Target, a hydrolase from [Eubacterium] brachy: MNEMKKLFNKKEIVAVSLDMQGSLMSAVHNGEFMKQRAIKFFKSLGVLDVPILVTQQYTKGLGMTDEDVKAAIKDFSYIDKTSFSCVKNSEFMQALKSTGRKRVVLTGMETHICVLQTAMDLLDEGYEVYIVEDCTSSRAKIDKKVAIERMFSEGVKVATYESILFECLGCAGSDEFKQISKIIK

Starting binder, a nanobody (VHH): QVQLQESGGGLVQAGGSLRLSCAASGNIDGVFLMGWYRQAPGKERELVAGIIYGDIKVYADSVKGRFTISRDNAKNTVYLQMNSLKPEDTAVYYCAVVYSADPENVGNVDYWGQGTQVTVSS

The site centred on target Tyr58, which met binder Phe32 from CDR1, Ile52 from CDR2, and Pro103 and Glu104 from CDR3. CDR2 also covered a largely nonpolar patch including target Leu24, Leu62 and Ile113, while CDR3 reached target Lys60, Thr82 and Phe84. Numbering is sequential along each chain and follows no antibody scheme. All structures and effects on binding were computed; none was measured.

## Variant 1: position 58

The CDR2 mutation p.Val58Ser gave a predicted gain over the starting design. Serine rested against target Gly61 as valine had, and binder Ile52 now reached that glycine too. A smaller side chain may have let the loop settle closer to the target backbone. This variant became the reference, the running best on which further mutations were made.

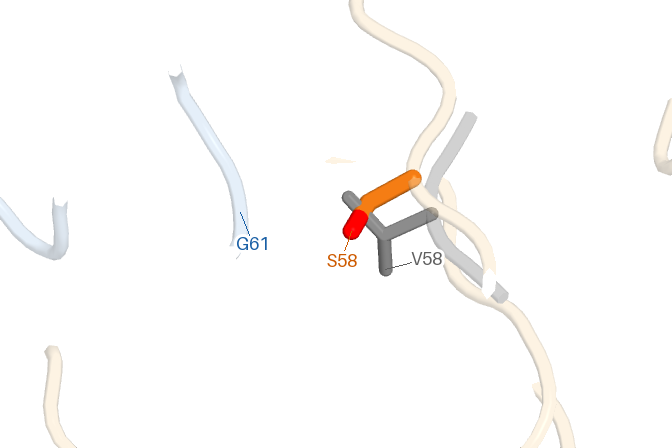
The p.Val58Ser mutation beside target Gly61, with the old side chain gray, the new one orange and the target blue. These views use one predicted model apiece and draw its polar contacts as dashes; the text counts only contacts that most of the models share.

## Variant 2: positions 52 and 102

Pairing p.Ile52Leu in CDR2 with p.Asp102Val in CDR3 caused a large predicted loss. In the reference, Ile52 touched target Tyr58, Gly61 and Leu62, and Asp102 touched target Thr82. The variant could not be placed reliably on the target, and the effects of altered branching and lost charge could not be separated.

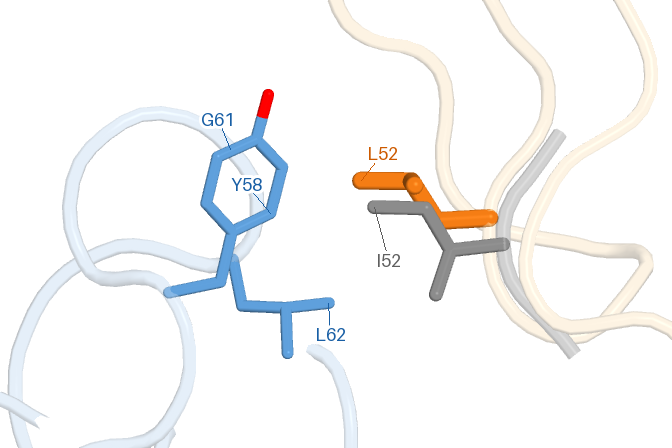
The p.Ile52Leu mutation with target Tyr58, Gly61 and Leu62.

## Variant 3: position 53

With p.Tyr53Leu in CDR2, predicted affinity was lower. Tyrosine had lain against target Leu24, Ile113 and Arg139, with a backbone hydrogen bond to the arginine. Leucine only grazed target Leu24, Glu110 and Arg139, suggesting that hydrophobicity could not replace the reach and flat face of the ring.

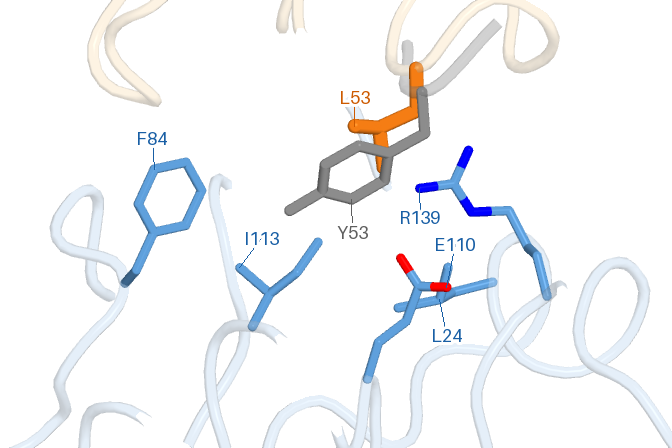
The p.Tyr53Leu mutation among target Leu24, Phe84, Glu110, Ile113 and Arg139.

## Variant 4: positions 53 and 58

The predicted effect of p.Tyr53Met with p.Ser58Gln was strongly negative. No dependable binding arrangement emerged. Methionine removed the ring beside target Leu24 and Ile113, while glutamine added length beside target Gly61; either could have unsettled CDR2.

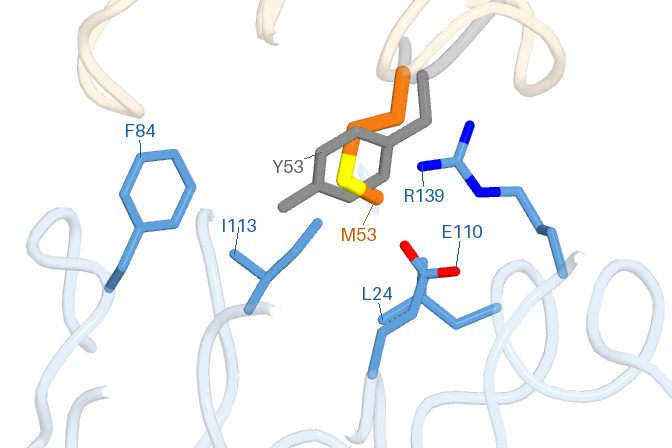
The p.Tyr53Met mutation among target Leu24, Phe84, Glu110, Ile113 and Arg139.

## Variant 5: position 102

On its own, p.Asp102Trp was expected to hurt binding severely. The short, charged aspartate had sat against target Thr82, whereas the tryptophan variant had no trustworthy placement. The bulky indole may not have fitted, or aspartate may have been supporting the shape of CDR3.

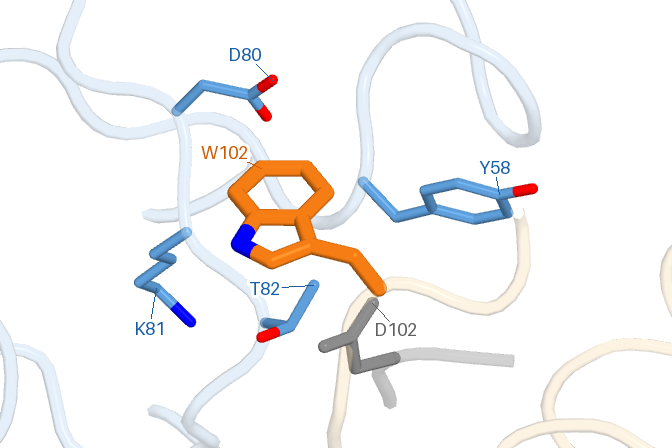
The p.Asp102Trp mutation near target Tyr58, Asp80, Lys81 and Thr82.

## Variant 6: positions 52 and 56

Combining p.Ile52Pro and p.Ile56Gly in CDR2 made predicted affinity far lower. The two isoleucines had flanked target Leu62, with Ile56 also covering target Ser23 and Leu24. The new complex was too uncertain to interpret. Proline restricts the backbone and glycine removes the side chain, so both loop shape and nonpolar burial could have suffered.

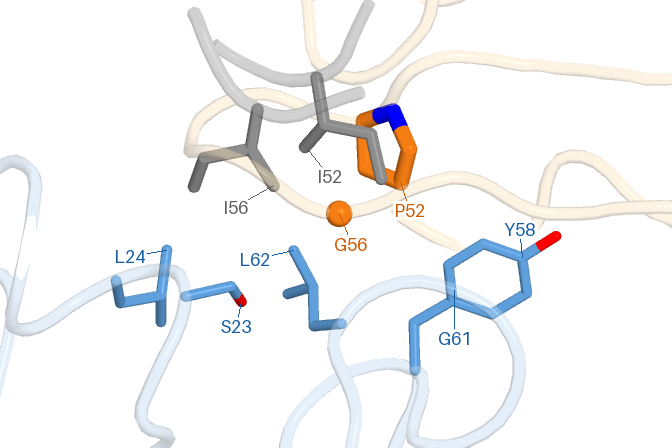
Mutations p.Ile52Pro and p.Ile56Gly with target Ser23, Leu24, Tyr58, Gly61 and Leu62.

## Variant 7: position 52

The single mutation p.Ile52Tyr produced a large predicted loss. Tyrosine still met target Tyr58 and Leu62, but neither it nor binder Ser58 retained contact with target Gly61. The larger ring plausibly propped CDR2 away from a surface that isoleucine had fitted closely.

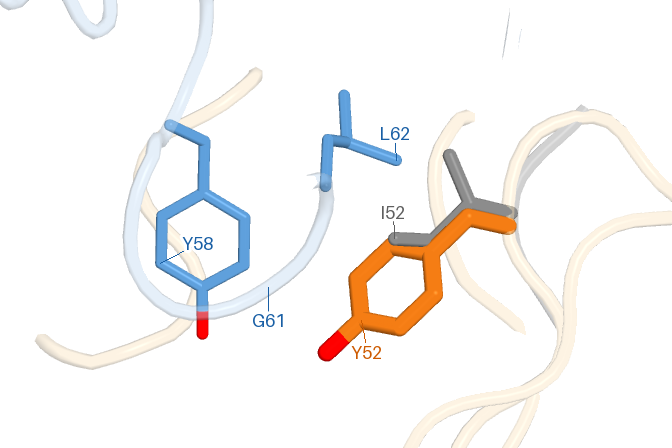
The p.Ile52Tyr mutation beside target Tyr58, Gly61 and Leu62.

## Variant 8: positions 103 and 104

Together, p.Pro103Phe and p.Glu104Leu in CDR3 had a strongly negative predicted effect. Both original residues had touched target Tyr58, and Glu104 had formed a hydrogen bond to it and a salt bridge to target Lys60. The variant's position was unresolved. Leucine can make neither polar interaction, though losing proline's rigidity may also have mattered.

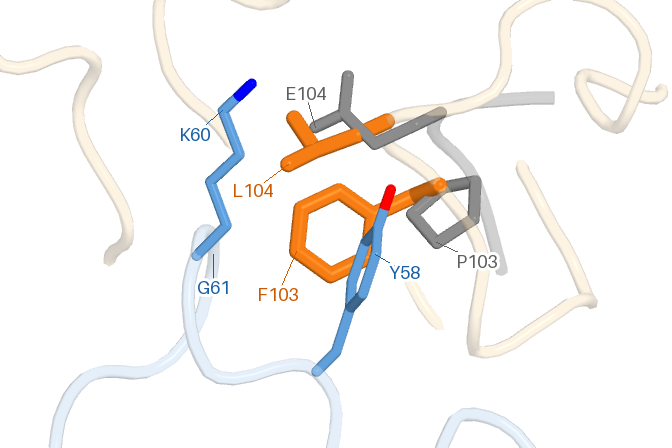
Mutations p.Pro103Phe and p.Glu104Leu with target Tyr58, Lys60 and Gly61.

## Variant 9: positions 52 and 102

With p.Ile52Thr and p.Asp102Leu, predicted affinity was much lower. Threonine put a shorter, more polar group where isoleucine had met target Leu62, and leucine removed the charge beside target Thr82. No reliable complex was obtained, and neither mutation could be blamed individually.

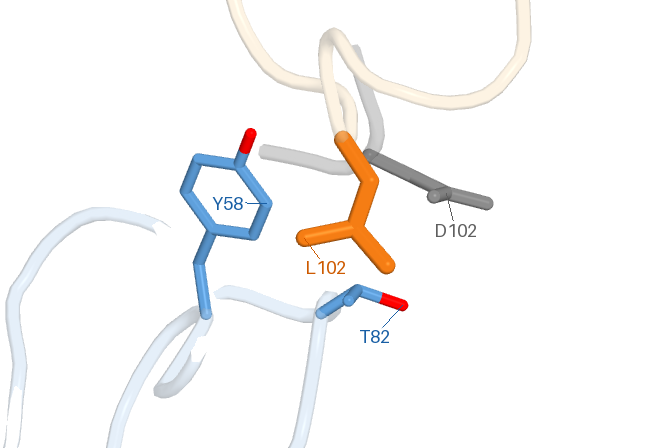
The p.Asp102Leu mutation laid onto the reference pose, near target Tyr58 and Thr82.

## Variant 10: position 32

In CDR1, p.Phe32Lys was expected to hurt greatly. The reference phenylalanine had contacted the aromatic target residues Tyr58 and Phe84. The lysine variant found no convincing fit, perhaps because it gave up ring packing and brought a charge into nonpolar surroundings.

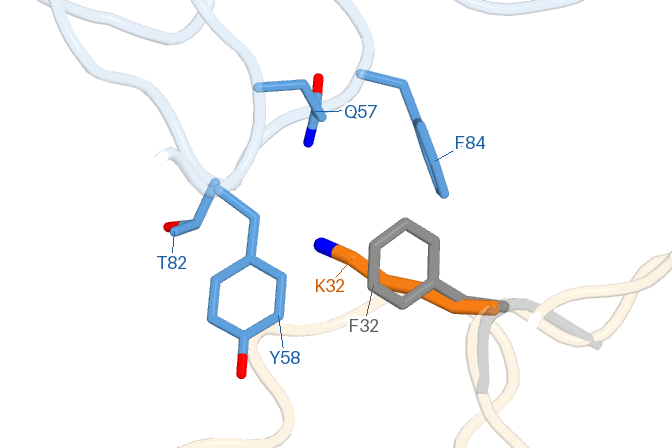
The p.Phe32Lys mutation laid onto the reference pose, with target Gln57, Tyr58, Thr82 and Phe84.

## Variant 11: positions 56 and 104

Mutations p.Ile56Tyr and p.Glu104Gln brought a large predicted loss. The binding geometry was uncertain, so new contacts could not be assigned. Tyrosine may have crowded isoleucine's place against target Ser23, Leu24 and Leu62, while neutral glutamine could not keep the salt bridge to target Lys60.

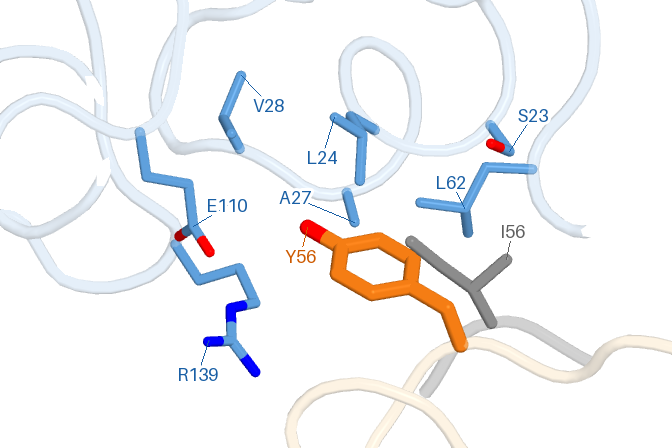
The p.Ile56Tyr mutation with target residues including Ser23, Leu24, Ala27 and Leu62.

## Variant 12: position 58

For p.Ser58Asp, the predicted effect was negative. Aspartate stayed against target Gly61 and added packing and a hydrogen bond with target Tyr58, while binder Ala101 gained contact with target Gln57. However, binder Glu104 lost its own hydrogen bond to that tyrosine, and binder Phe32 parted from target Phe84. The new interactions apparently did not repay those they displaced.

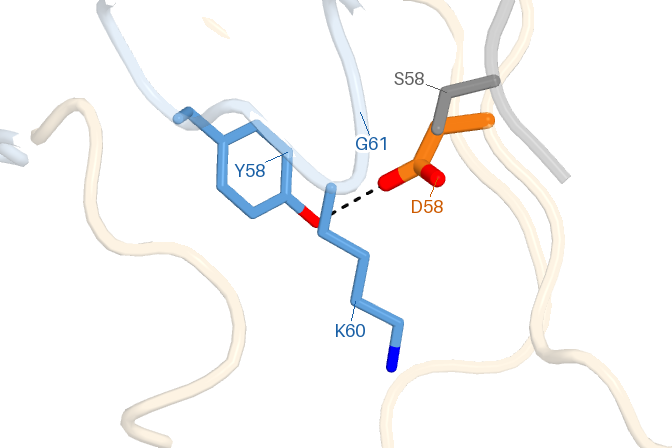
The p.Ser58Asp mutation beside target Tyr58, Lys60 and Gly61.

## Variant 13: position 52

Tested alone, p.Ile52Pro left predicted affinity far lower. No credible arrangement replaced isoleucine's fit against target Tyr58, Gly61 and Leu62, possibly because proline distorted CDR2. This mutation was therefore enough for a loss like that of variant 6, leaving the effect of p.Ile56Gly unknown.

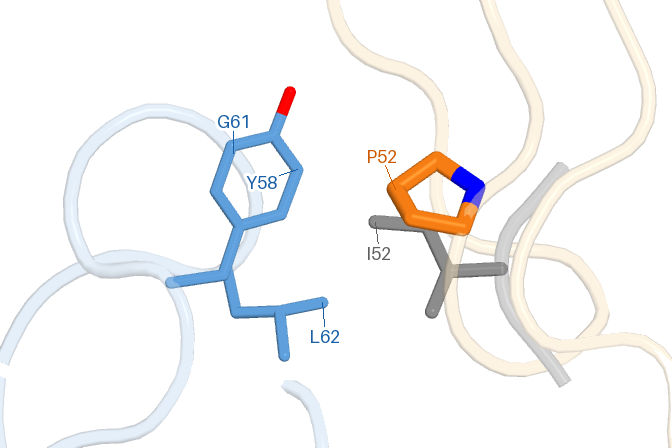
The p.Ile52Pro mutation with target Tyr58, Gly61 and Leu62.

## Variant 14: positions 102 and 104

The acid-to-amide mutations p.Asp102Asn and p.Glu104Gln gave a large predicted loss. Binder Asn102 still touched target Thr82, and Gln104 kept both the hydrogen bond to target Tyr58 and the packing against it and Lys60. The salt bridge to that lysine disappeared. With shape nearly preserved, lost charge was the likeliest cause, although the two positions were not separated.

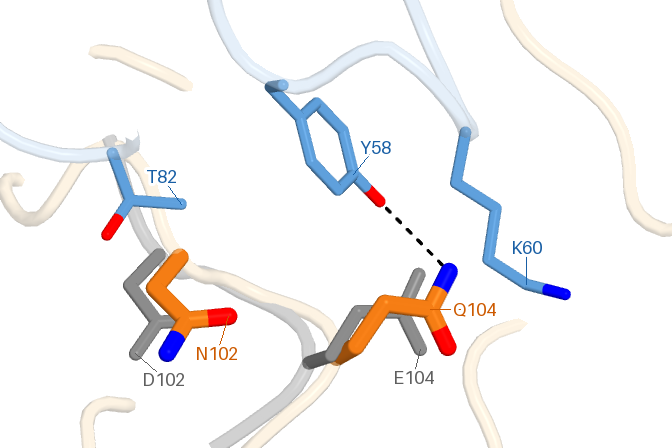
Mutations p.Asp102Asn and p.Glu104Gln with target Tyr58, Lys60 and Thr82.

## Variant 15: positions 101 and 108

With p.Ala101Gly and p.Asn108Asp in CDR3, predicted affinity was higher. Alanine had rested on target Thr82 and Phe84, whereas glycine only brushed Thr82. Binder position 108 made no persistent target contact before or after. Elsewhere, binder Phe32 reached target Gln57, and binder Ser100 reached target Phe84. Glycine may have let the loop resettle, or the added charge may have helped indirectly. Both mutations were carried forward.

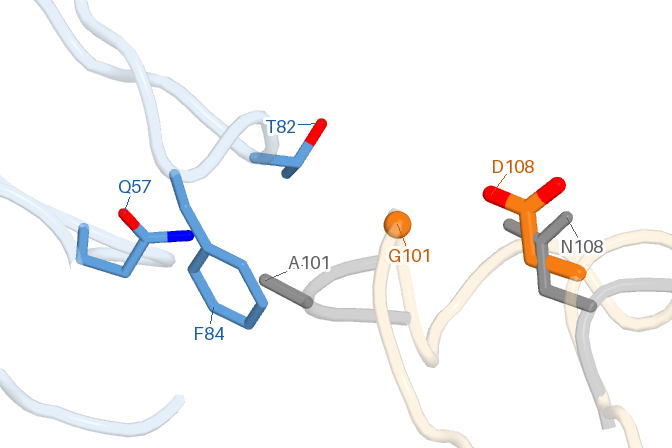
Mutations p.Ala101Gly and p.Asn108Asp with target Gln57, Thr82 and Phe84.

## Final design

The best design was variant 15: QVQLQESGGGLVQAGGSLRLSCAASGNIDGVFLMGWYRQAPGKERELVAGIIYGDIKSYADSVKGRFTISRDNAKNTVYLQMNSLKPEDTAVYYCAVVYSGDPENVGDVDYWGQGTQVTVSS

It carried p.Val58Ser, p.Ala101Gly and p.Asn108Asp. Its predicted affinity was far higher than that of the starting design, and its interface was modelled with moderate confidence.

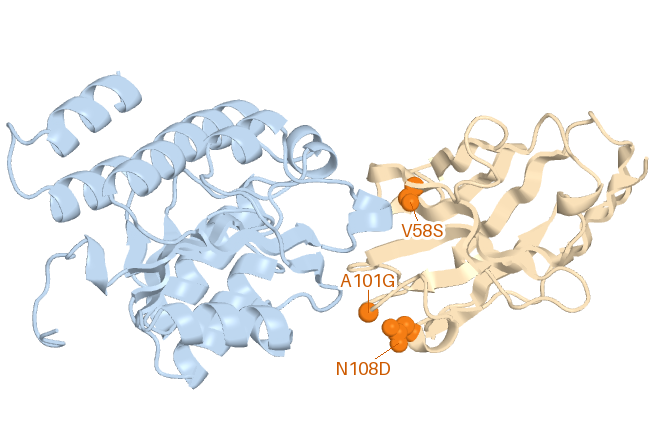
The final complex, with the target pale blue, the binder pale orange and the side chains that differ from the start as orange spheres.

## What the predictions favored

The predictions favored aromatic residues at binder positions 32 and 53: phenylalanine against target Tyr58 and Phe84, and tyrosine across target Leu24, Ile113 and Arg139. Around target Gly61 and Leu62, they favored a compact, branched isoleucine at binder position 52 and a small, neutral serine at 58. Binder Ile56 completed that nonpolar patch, although it was only ever changed alongside another residue.

In CDR3, they favored keeping Asp102 beside target Thr82, Pro103 against target Tyr58, and an acidic Glu104 paired with target Lys60. Glycine at binder position 101 and aspartate at 108 were favored together. The evidence for Pro103 and Glu104 likewise came only from double mutations.

The changes to avoid in the binder were lysine at 32, proline or tyrosine at 52, leucine at 53, aspartate at 58, tryptophan at 102, and joint removal of the charges at 102 and 104. Overall, the predictions favored preserving the aromatic contacts and the salt bridge, with small residues beside them.